User: The target is a Paenibacillus NmrA family protein: MSIVITGANGRLGSLIIQELLHHVSPDQIVACVRRMESGKSWEDQGITVRFCNYDEPASLEKAFVGASRLLFISSPHPDDTVRMRQHAHVIEAAKKANVGHIFYTSFAFPEHSDISLTHLHLATEHAIRTTGIPYTFLRNGLYMDFIEALDVNASILTGNLRIHPGSWKFNAVTRSDLGAVHRGSIIR

The starting minibinder is: DHEELMEEARKRFEDFLKEARKHLSDEVIRQARAAFQQPVRMIREDEREAERRNPRRSEDERYIDFIIFVAVLMADFLQFFQFLLEVRRRERRQ

Folding the sequences together gives this model.
Amino acid sequence: MSIVITGANGRLGSLIIQELLHHVSPDQIVACVRRMESGKSWEDQGITVRFCNYDEPASLEKAFVGASRLLFISSPHPDDTVRMRQHAHVIEAAKKANVGHIFYTSFAFPEHSDISLTHLHLATEHAIRTTGIPYTFLRNGLYMDFIEALDVNASILTGNLRIHPGSWKFNAVTRSDLGAVHRGSIIR
Amino acid sequence: DHEELMEEARKRFEDFLKEARKHLSDEVIRQARAAFQQPVRMIREDEREAERRNPRRSEDERYIDFIIFVAVLMADFLQFFQFLLEVRRRERRQ
Repeated sequence: MSIVITGANGRLGSLIIQELLHHVSPDQIVACVRRMESGKSWEDQGITVRFCNYDEPASLEKAFVGASRLLFISSPHPDDTVRMRQHAHVIEAAKKANVGHIFYTSFAFPEHSDISLTHLHLATEHAIRTTGIPYTFLRNGLYMDFIEALDVNASILTGNLRIHPGSWKFNAVTRSDLGAVHRGSIIR
Repeated sequence: DHEELMEEARKRFEDFLKEARKHLSDEVIRQARAAFQQPVRMIREDEREAERRNPRRSEDERYIDFIIFVAVLMADFLQFFQFLLEVRRRERRQ
């Protein structure tokens, strides 16, 4: 059983692999990296490394061969138009590789201090639902609650984050939304 | 099994809160603890819904899917706490 993880060298991706290693053998993990030489540390731990470039669909198709599970980490690209295109490439590659199950990090914490747009994640979830592949959306609004409780210093230190009262409402999923019956419509 | 995995995750979360207390207010710590309980409860509900929608999964597949979900939950918490610690460190330099 093979777990393929996109963005393995990103902050979130590397932390997920570390957590997985508490419970699964390294030979069950495939780390997708943008440069093969950056995967040396994973290889030294017994993890299979594959080349993945979100802008090169053929690399994704090749990387996803044999994936019983695909953990799709949202693109870190700052331009939402580019992010949408990159997400489409991943989803099409997952279809062509006949991936057994897609886990998508919806509403994940931004690695580059960018606020994740609600429209981007909802559009990605919709596209995944149309594939017919079993899926789980990891809709964690938990740290959005933390960001709302934080001092404005977090927005200043992140550098690229512009926070207005209205924009928080666009980009936030409350804990009540996570607890509502929306789970039934999201998990298919 | 699932309950052992969740108990381990809870213990690790509390260990992180002990370190986070050095840098974060008691109010933030209380909110973090409360916020962690919601995803834990929802994981169990999500697994029941997934079972109803796709009963053909093997027991091993169900367990691996649960491990993946918990791993992502813990990684999200770790990333968030690392971000908060970086914010505090930068404030001290200013």

Where do they meet?

Expert: Binder helix 3 lies across a hydrophobic patch including target Leu15, Ile16, Phe103 and Leu138. Binder Arg12 and Asp65 form salt bridges with target Glu19 and Arg69, respectively. All structures and outcomes here are computed, not measured.

User: What do the binder swaps F36L+R57K+V72W do?

Expert: This candidate ranks lower. Binder Trp72 trades valine's contact with target Leu71 for Arg139 and Asn140, and the binder shifts, perhaps to accommodate the ring. Binder Lys57 also sits near the like-charged target Arg69.

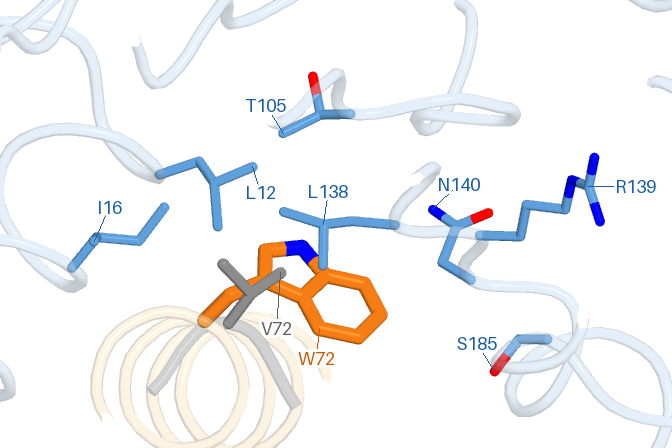
V72W, with the old side chain gray, the new orange, and target residues, including Ile16 and Leu138, blue. These views use one predicted model apiece and draw its polar contacts as dashes; the text counts only contacts that most of the models share.

User: And A35F+A71L+V87M?

Expert: The modelled interface deteriorates sharply, with no reliable placement. The original alanines fit against target Leu142 and Phe146, and Glu19 and Leu20, so crowding is plausible.

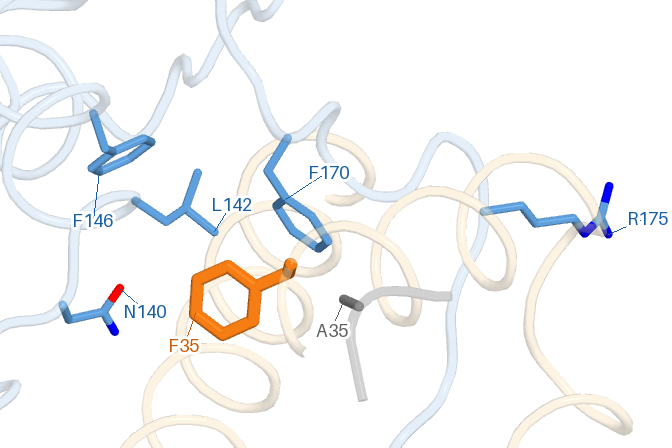
A35F with target Leu142 and Phe146.

User: What about V28F+D65Y?

Expert: It ranks far lower. Binder Phe28 gains aromatic packing with target Phe146 and Trp168, but binder Tyr65 gives up the salt bridge to target Arg69, which may outweigh that gain.

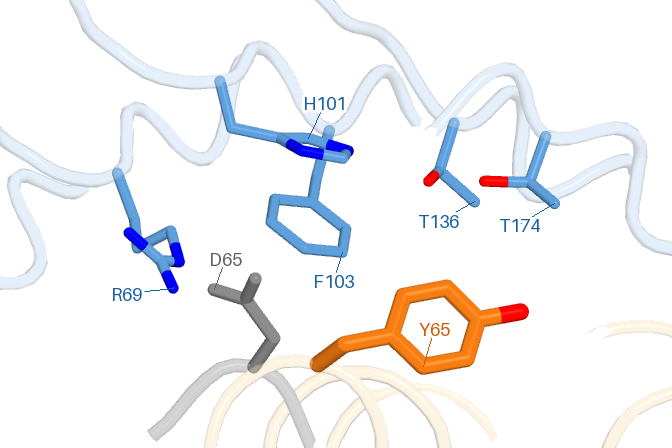
D65Y with target Arg69, Phe103 and Thr136.

User: How does R12T+Q31E+R53K fare?

Expert: Predicted affinity decreases. Short, neutral binder Thr12 loses the salt bridge to target Glu19, a likely cause since the other swaps alter only glancing contacts.

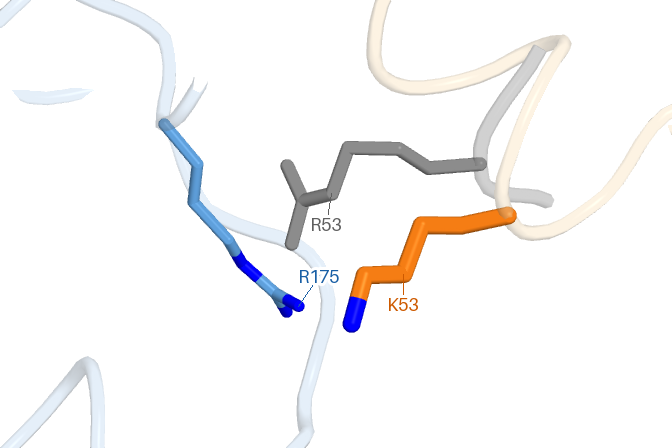
R53K with target Arg175, the old binder overlaid on the new pose.

User: What happens with F69V+A75K+E91F?

Expert: It is inferior by the score. Binder Lys75 pairs with target Glu19 but leaves Ile16, while binder Ala71 and Met74 lose packing. The new charge pair may not repay the disturbed fit.

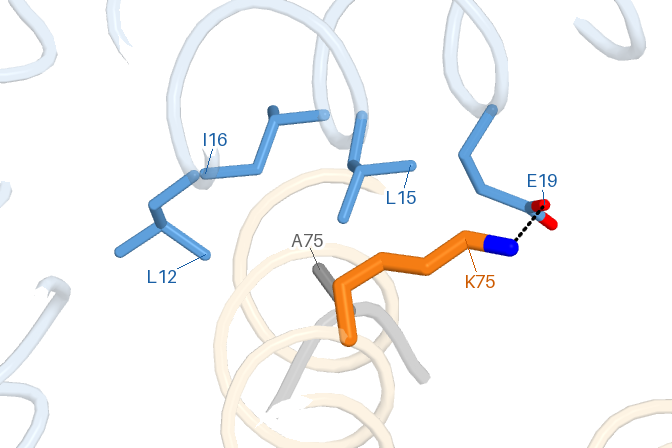
A75K with target Leu15, Ile16 and Glu19.

User: And R57S+V72L+E91K?

Expert: This candidate ranks lower. Binder Leu72 meets target Phe103 instead of Leu138, and helix 3 loses some packing against target Met1 and Ile3. Even modest extra bulk may displace the helix.

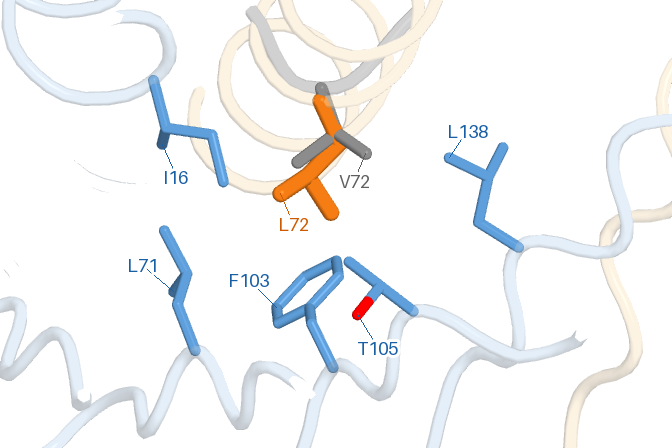
V72L with target Ile16, Leu71 and Phe103.

User: What does R12K+L84Q do?

Expert: The modelled interface deteriorates. Binder Lys12 keeps the bridge to target Glu19, but polar Gln84 on the binder only grazes target Leu150, where leucine packs. Binder Gln79 also loses its hydrogen bonds to the target backbone.

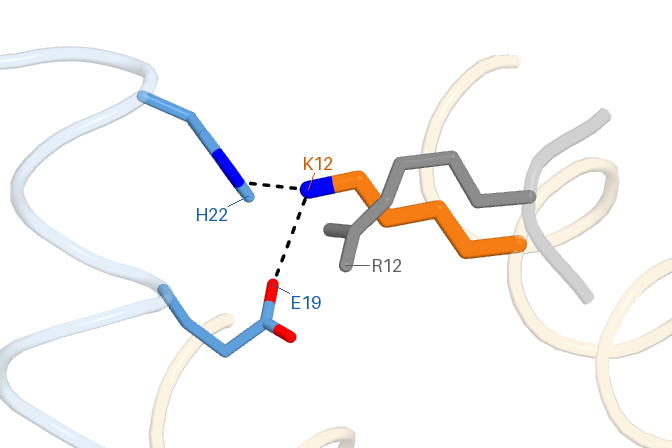
R12K with target Glu19 and His22.

User: How about R57Y+D76Q?

Expert: Predicted affinity increases, and this becomes the working design. Binder Tyr57 hydrogen-bonds to target Ser176, whereas arginine only skims target Arg69. Binder Gln76 exchanges target Asn140 and Tyr143 for Leu12 and Phe170, and the shifted helix 2 reaches target Trp168. A neutral amide may suit these hydrophobic neighbors better than a charge, though neither swap is tested alone.

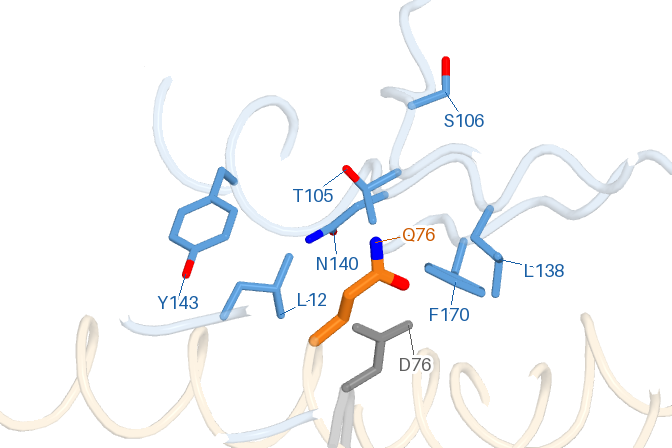
D76Q with target Leu12, Asn140 and Phe170.

User: From there, what about R12Y+A75F+F83I?

Expert: It ranks far lower, and its placement is uncertain. Tyrosine cannot form the salt bridge to target Glu19, and phenylalanine may not fit where binder Ala75 nestles against target Leu15 and Ile16.

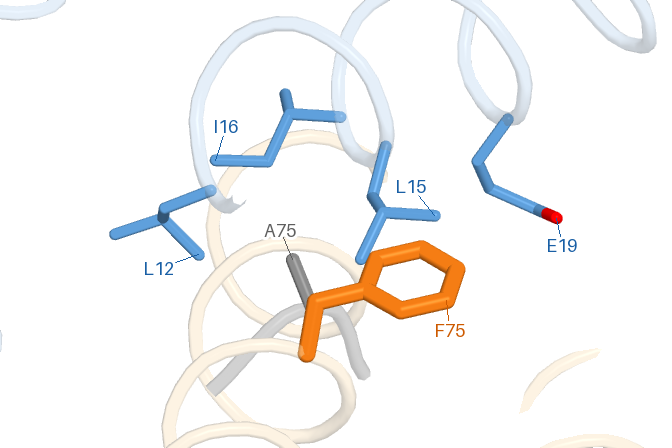
A75F with target Leu12, Leu15 and Ile16.

User: And L84R+R88M?

Expert: Predicted affinity decreases. Binder Leu84 rests against target Phe146, whereas arginine merely brushes target Pro165 and Gly166, and helix 2 loses contacts. Together with L84Q, this suggests a preference for a hydrophobic side chain.

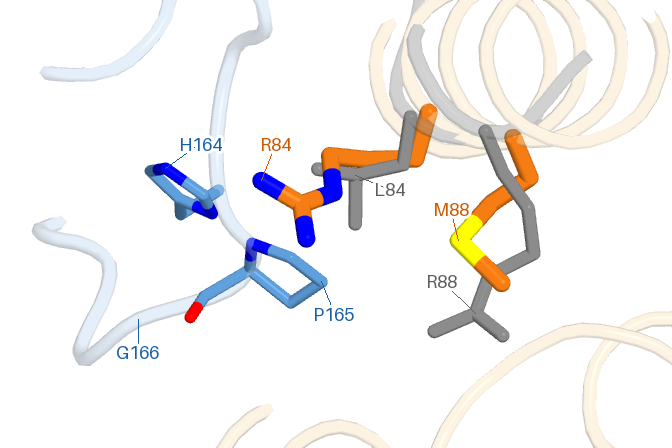
L84R+R88M with target Pro165 and Gly166, the old binder overlaid on the new pose.

User: What comes of D46Q+I68W+A75H?

Expert: It is far inferior by the score, with no dependable pose. Binder Ile68 sits among target Ile3, Arg69, Leu71 and Phe103, so rings there and at binder position 75 could obstruct the helix.

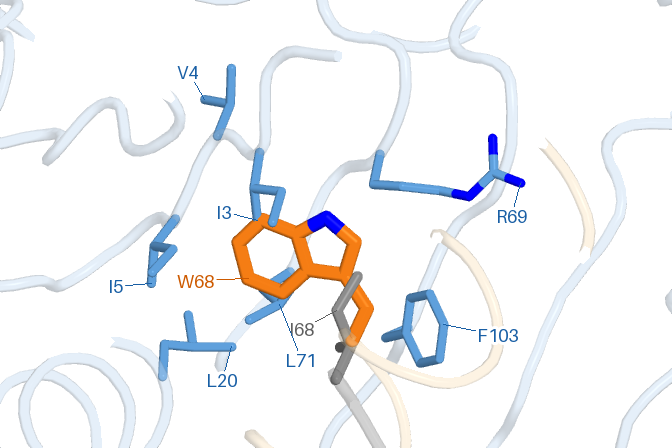
I68W with target Ile3, Leu71 and Phe103, the variant overlaid on the earlier pose.

User: How does P39S+R53E+I67A fare?

Expert: It is superior by the score and becomes the working design. Binder Arg53 pairs with target Asp177 but lies near positive Arg175; glutamate instead lightly touches target Leu178 and His182. Binder Ser39 and Ala67 give up packing, while binder Ile64 gains target Val24 and binder Val72 regains target Leu71. Relieved repulsion or a better seated helix might explain the result.

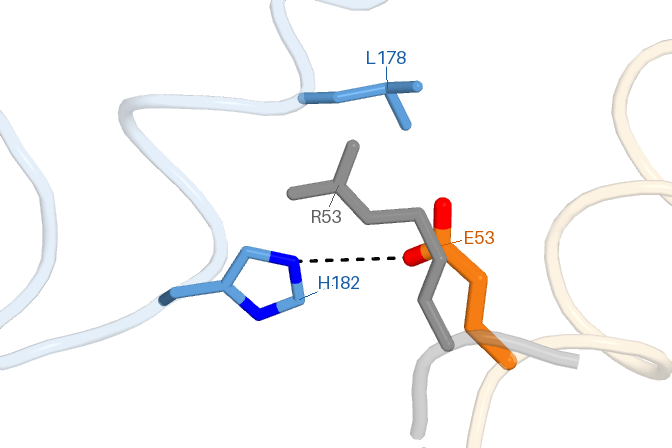
R53E with target Leu178 and His182, the old binder overlaid on the new pose.

User: What about A35I+A75W?

Expert: Predicted affinity decreases steeply. Binder Trp75 adds contact with target Leu12, but binder Gln79 loses it, and binder Tyr57 loses its hydrogen bond, now to target His101. The ring probably pushes the binder out of position.

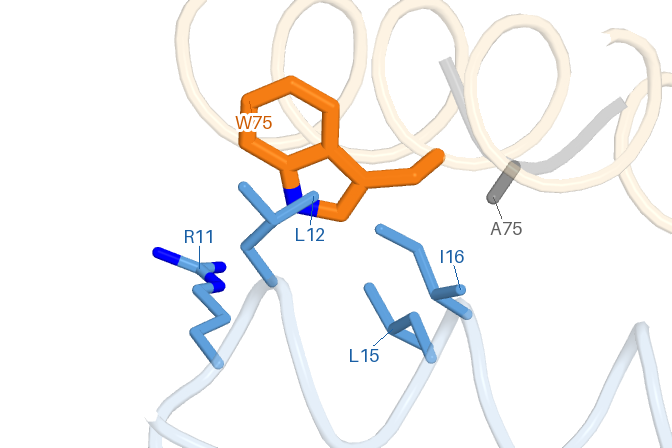
A75W with target Leu12, Leu15 and Ile16.

User: And M42T+D46T?

Expert: The modelled interface improves, and both swaps carry forward. Binder Thr42 replaces methionine's contact at target Val173 with packing and a backbone hydrogen bond at target Phe170. Binder Thr46 meets target Ala172, where aspartate has no lasting partner. Threonine's hydroxyl and methyl groups seem well suited to this target strand.

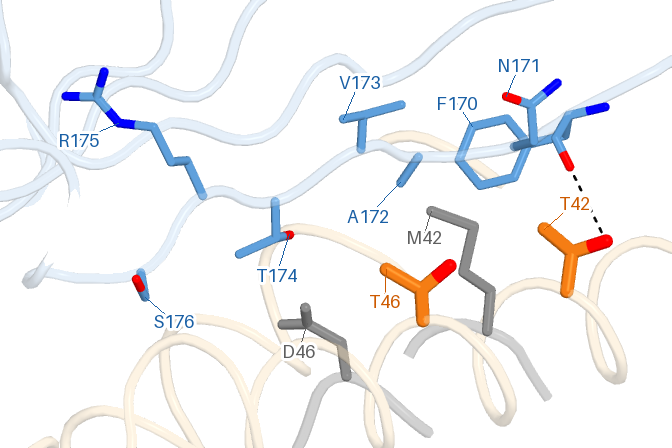
M42T+D46T with target Phe170, Ala172 and Val173.

User: What does Q79L+V87L do?

Expert: It ranks about level, so the working design stays. Binder Leu79 keeps target Leu12 and adds Arg11 and Leu15, while binder Leu87 trades target Ile156 for Leu150. The added packing brings no evident benefit.

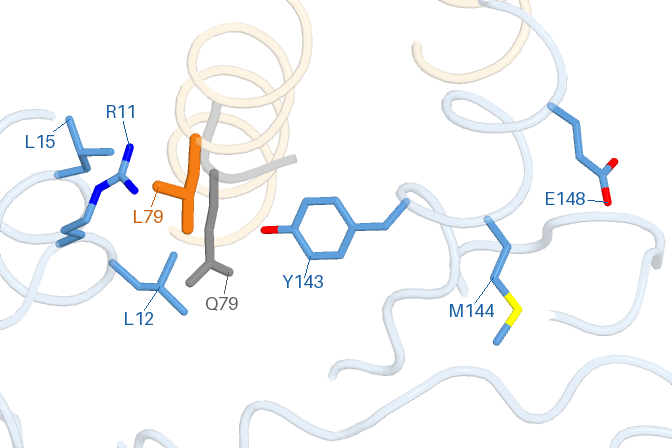
Q79L with target Arg11, Leu12 and Leu15.

User: And L5M+Q38E+R92A?

Expert: Predicted affinity is essentially unchanged, and the swaps are not kept. Binder Met5 meets target His23 just as leucine does, and the other two positions hardly engage the target.

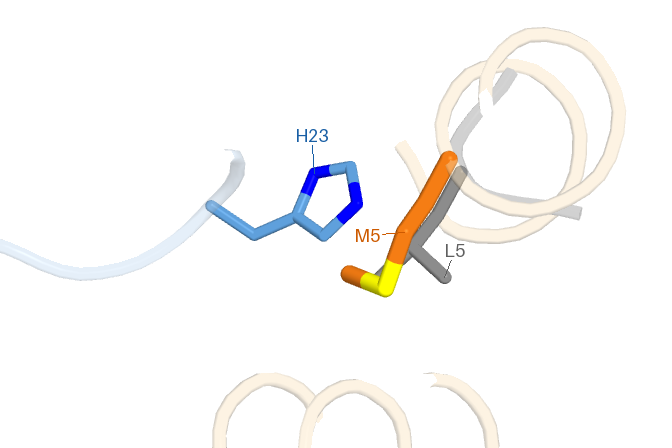
L5M with target His23.

User: Which design ranks highest overall?

Expert: The one carrying P39S+M42T+D46T+R53E+R57Y+I67A+D76Q, which ranks far above the start and has a confidently predicted interface: DHEELMEEARKRFEDFLKEARKHLSDEVIRQARAAFQQSVRTIRETEREAERENPRYSEDERYIDFAIFVAVLMAQFLQFFQFLLEVRRRERRQ

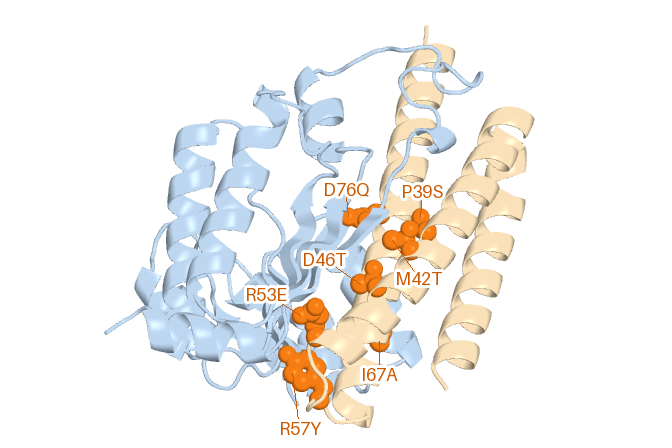
The final complex, target pale blue and binder pale orange, with side chains that differ from the start as orange spheres.

User: What does this target want from a binder?

Expert: The predictions favor a compact hydrophobic face on helix 3: binder Ile68 against target Ile3 and Phe103, binder Val72 against target Leu71 and Leu138, and small binder Ala71 and Ala75 against the target helix spanning Leu15 to Leu20. Around it, they favor binder Arg12 and Asp65 paired with target Glu19 and Arg69, binder threonines 42 and 46 beside target Phe170 and Ala172, and the binder's hydrogen-bonding Glu53 and Tyr57 and neutral Gln76.

They disfavor added bulk at binder positions 68, 71, 72 and especially 75, loss of either salt bridge, and polar replacements for binder Leu84. Because every candidate combines swaps, these preferences for individual positions remain inferences.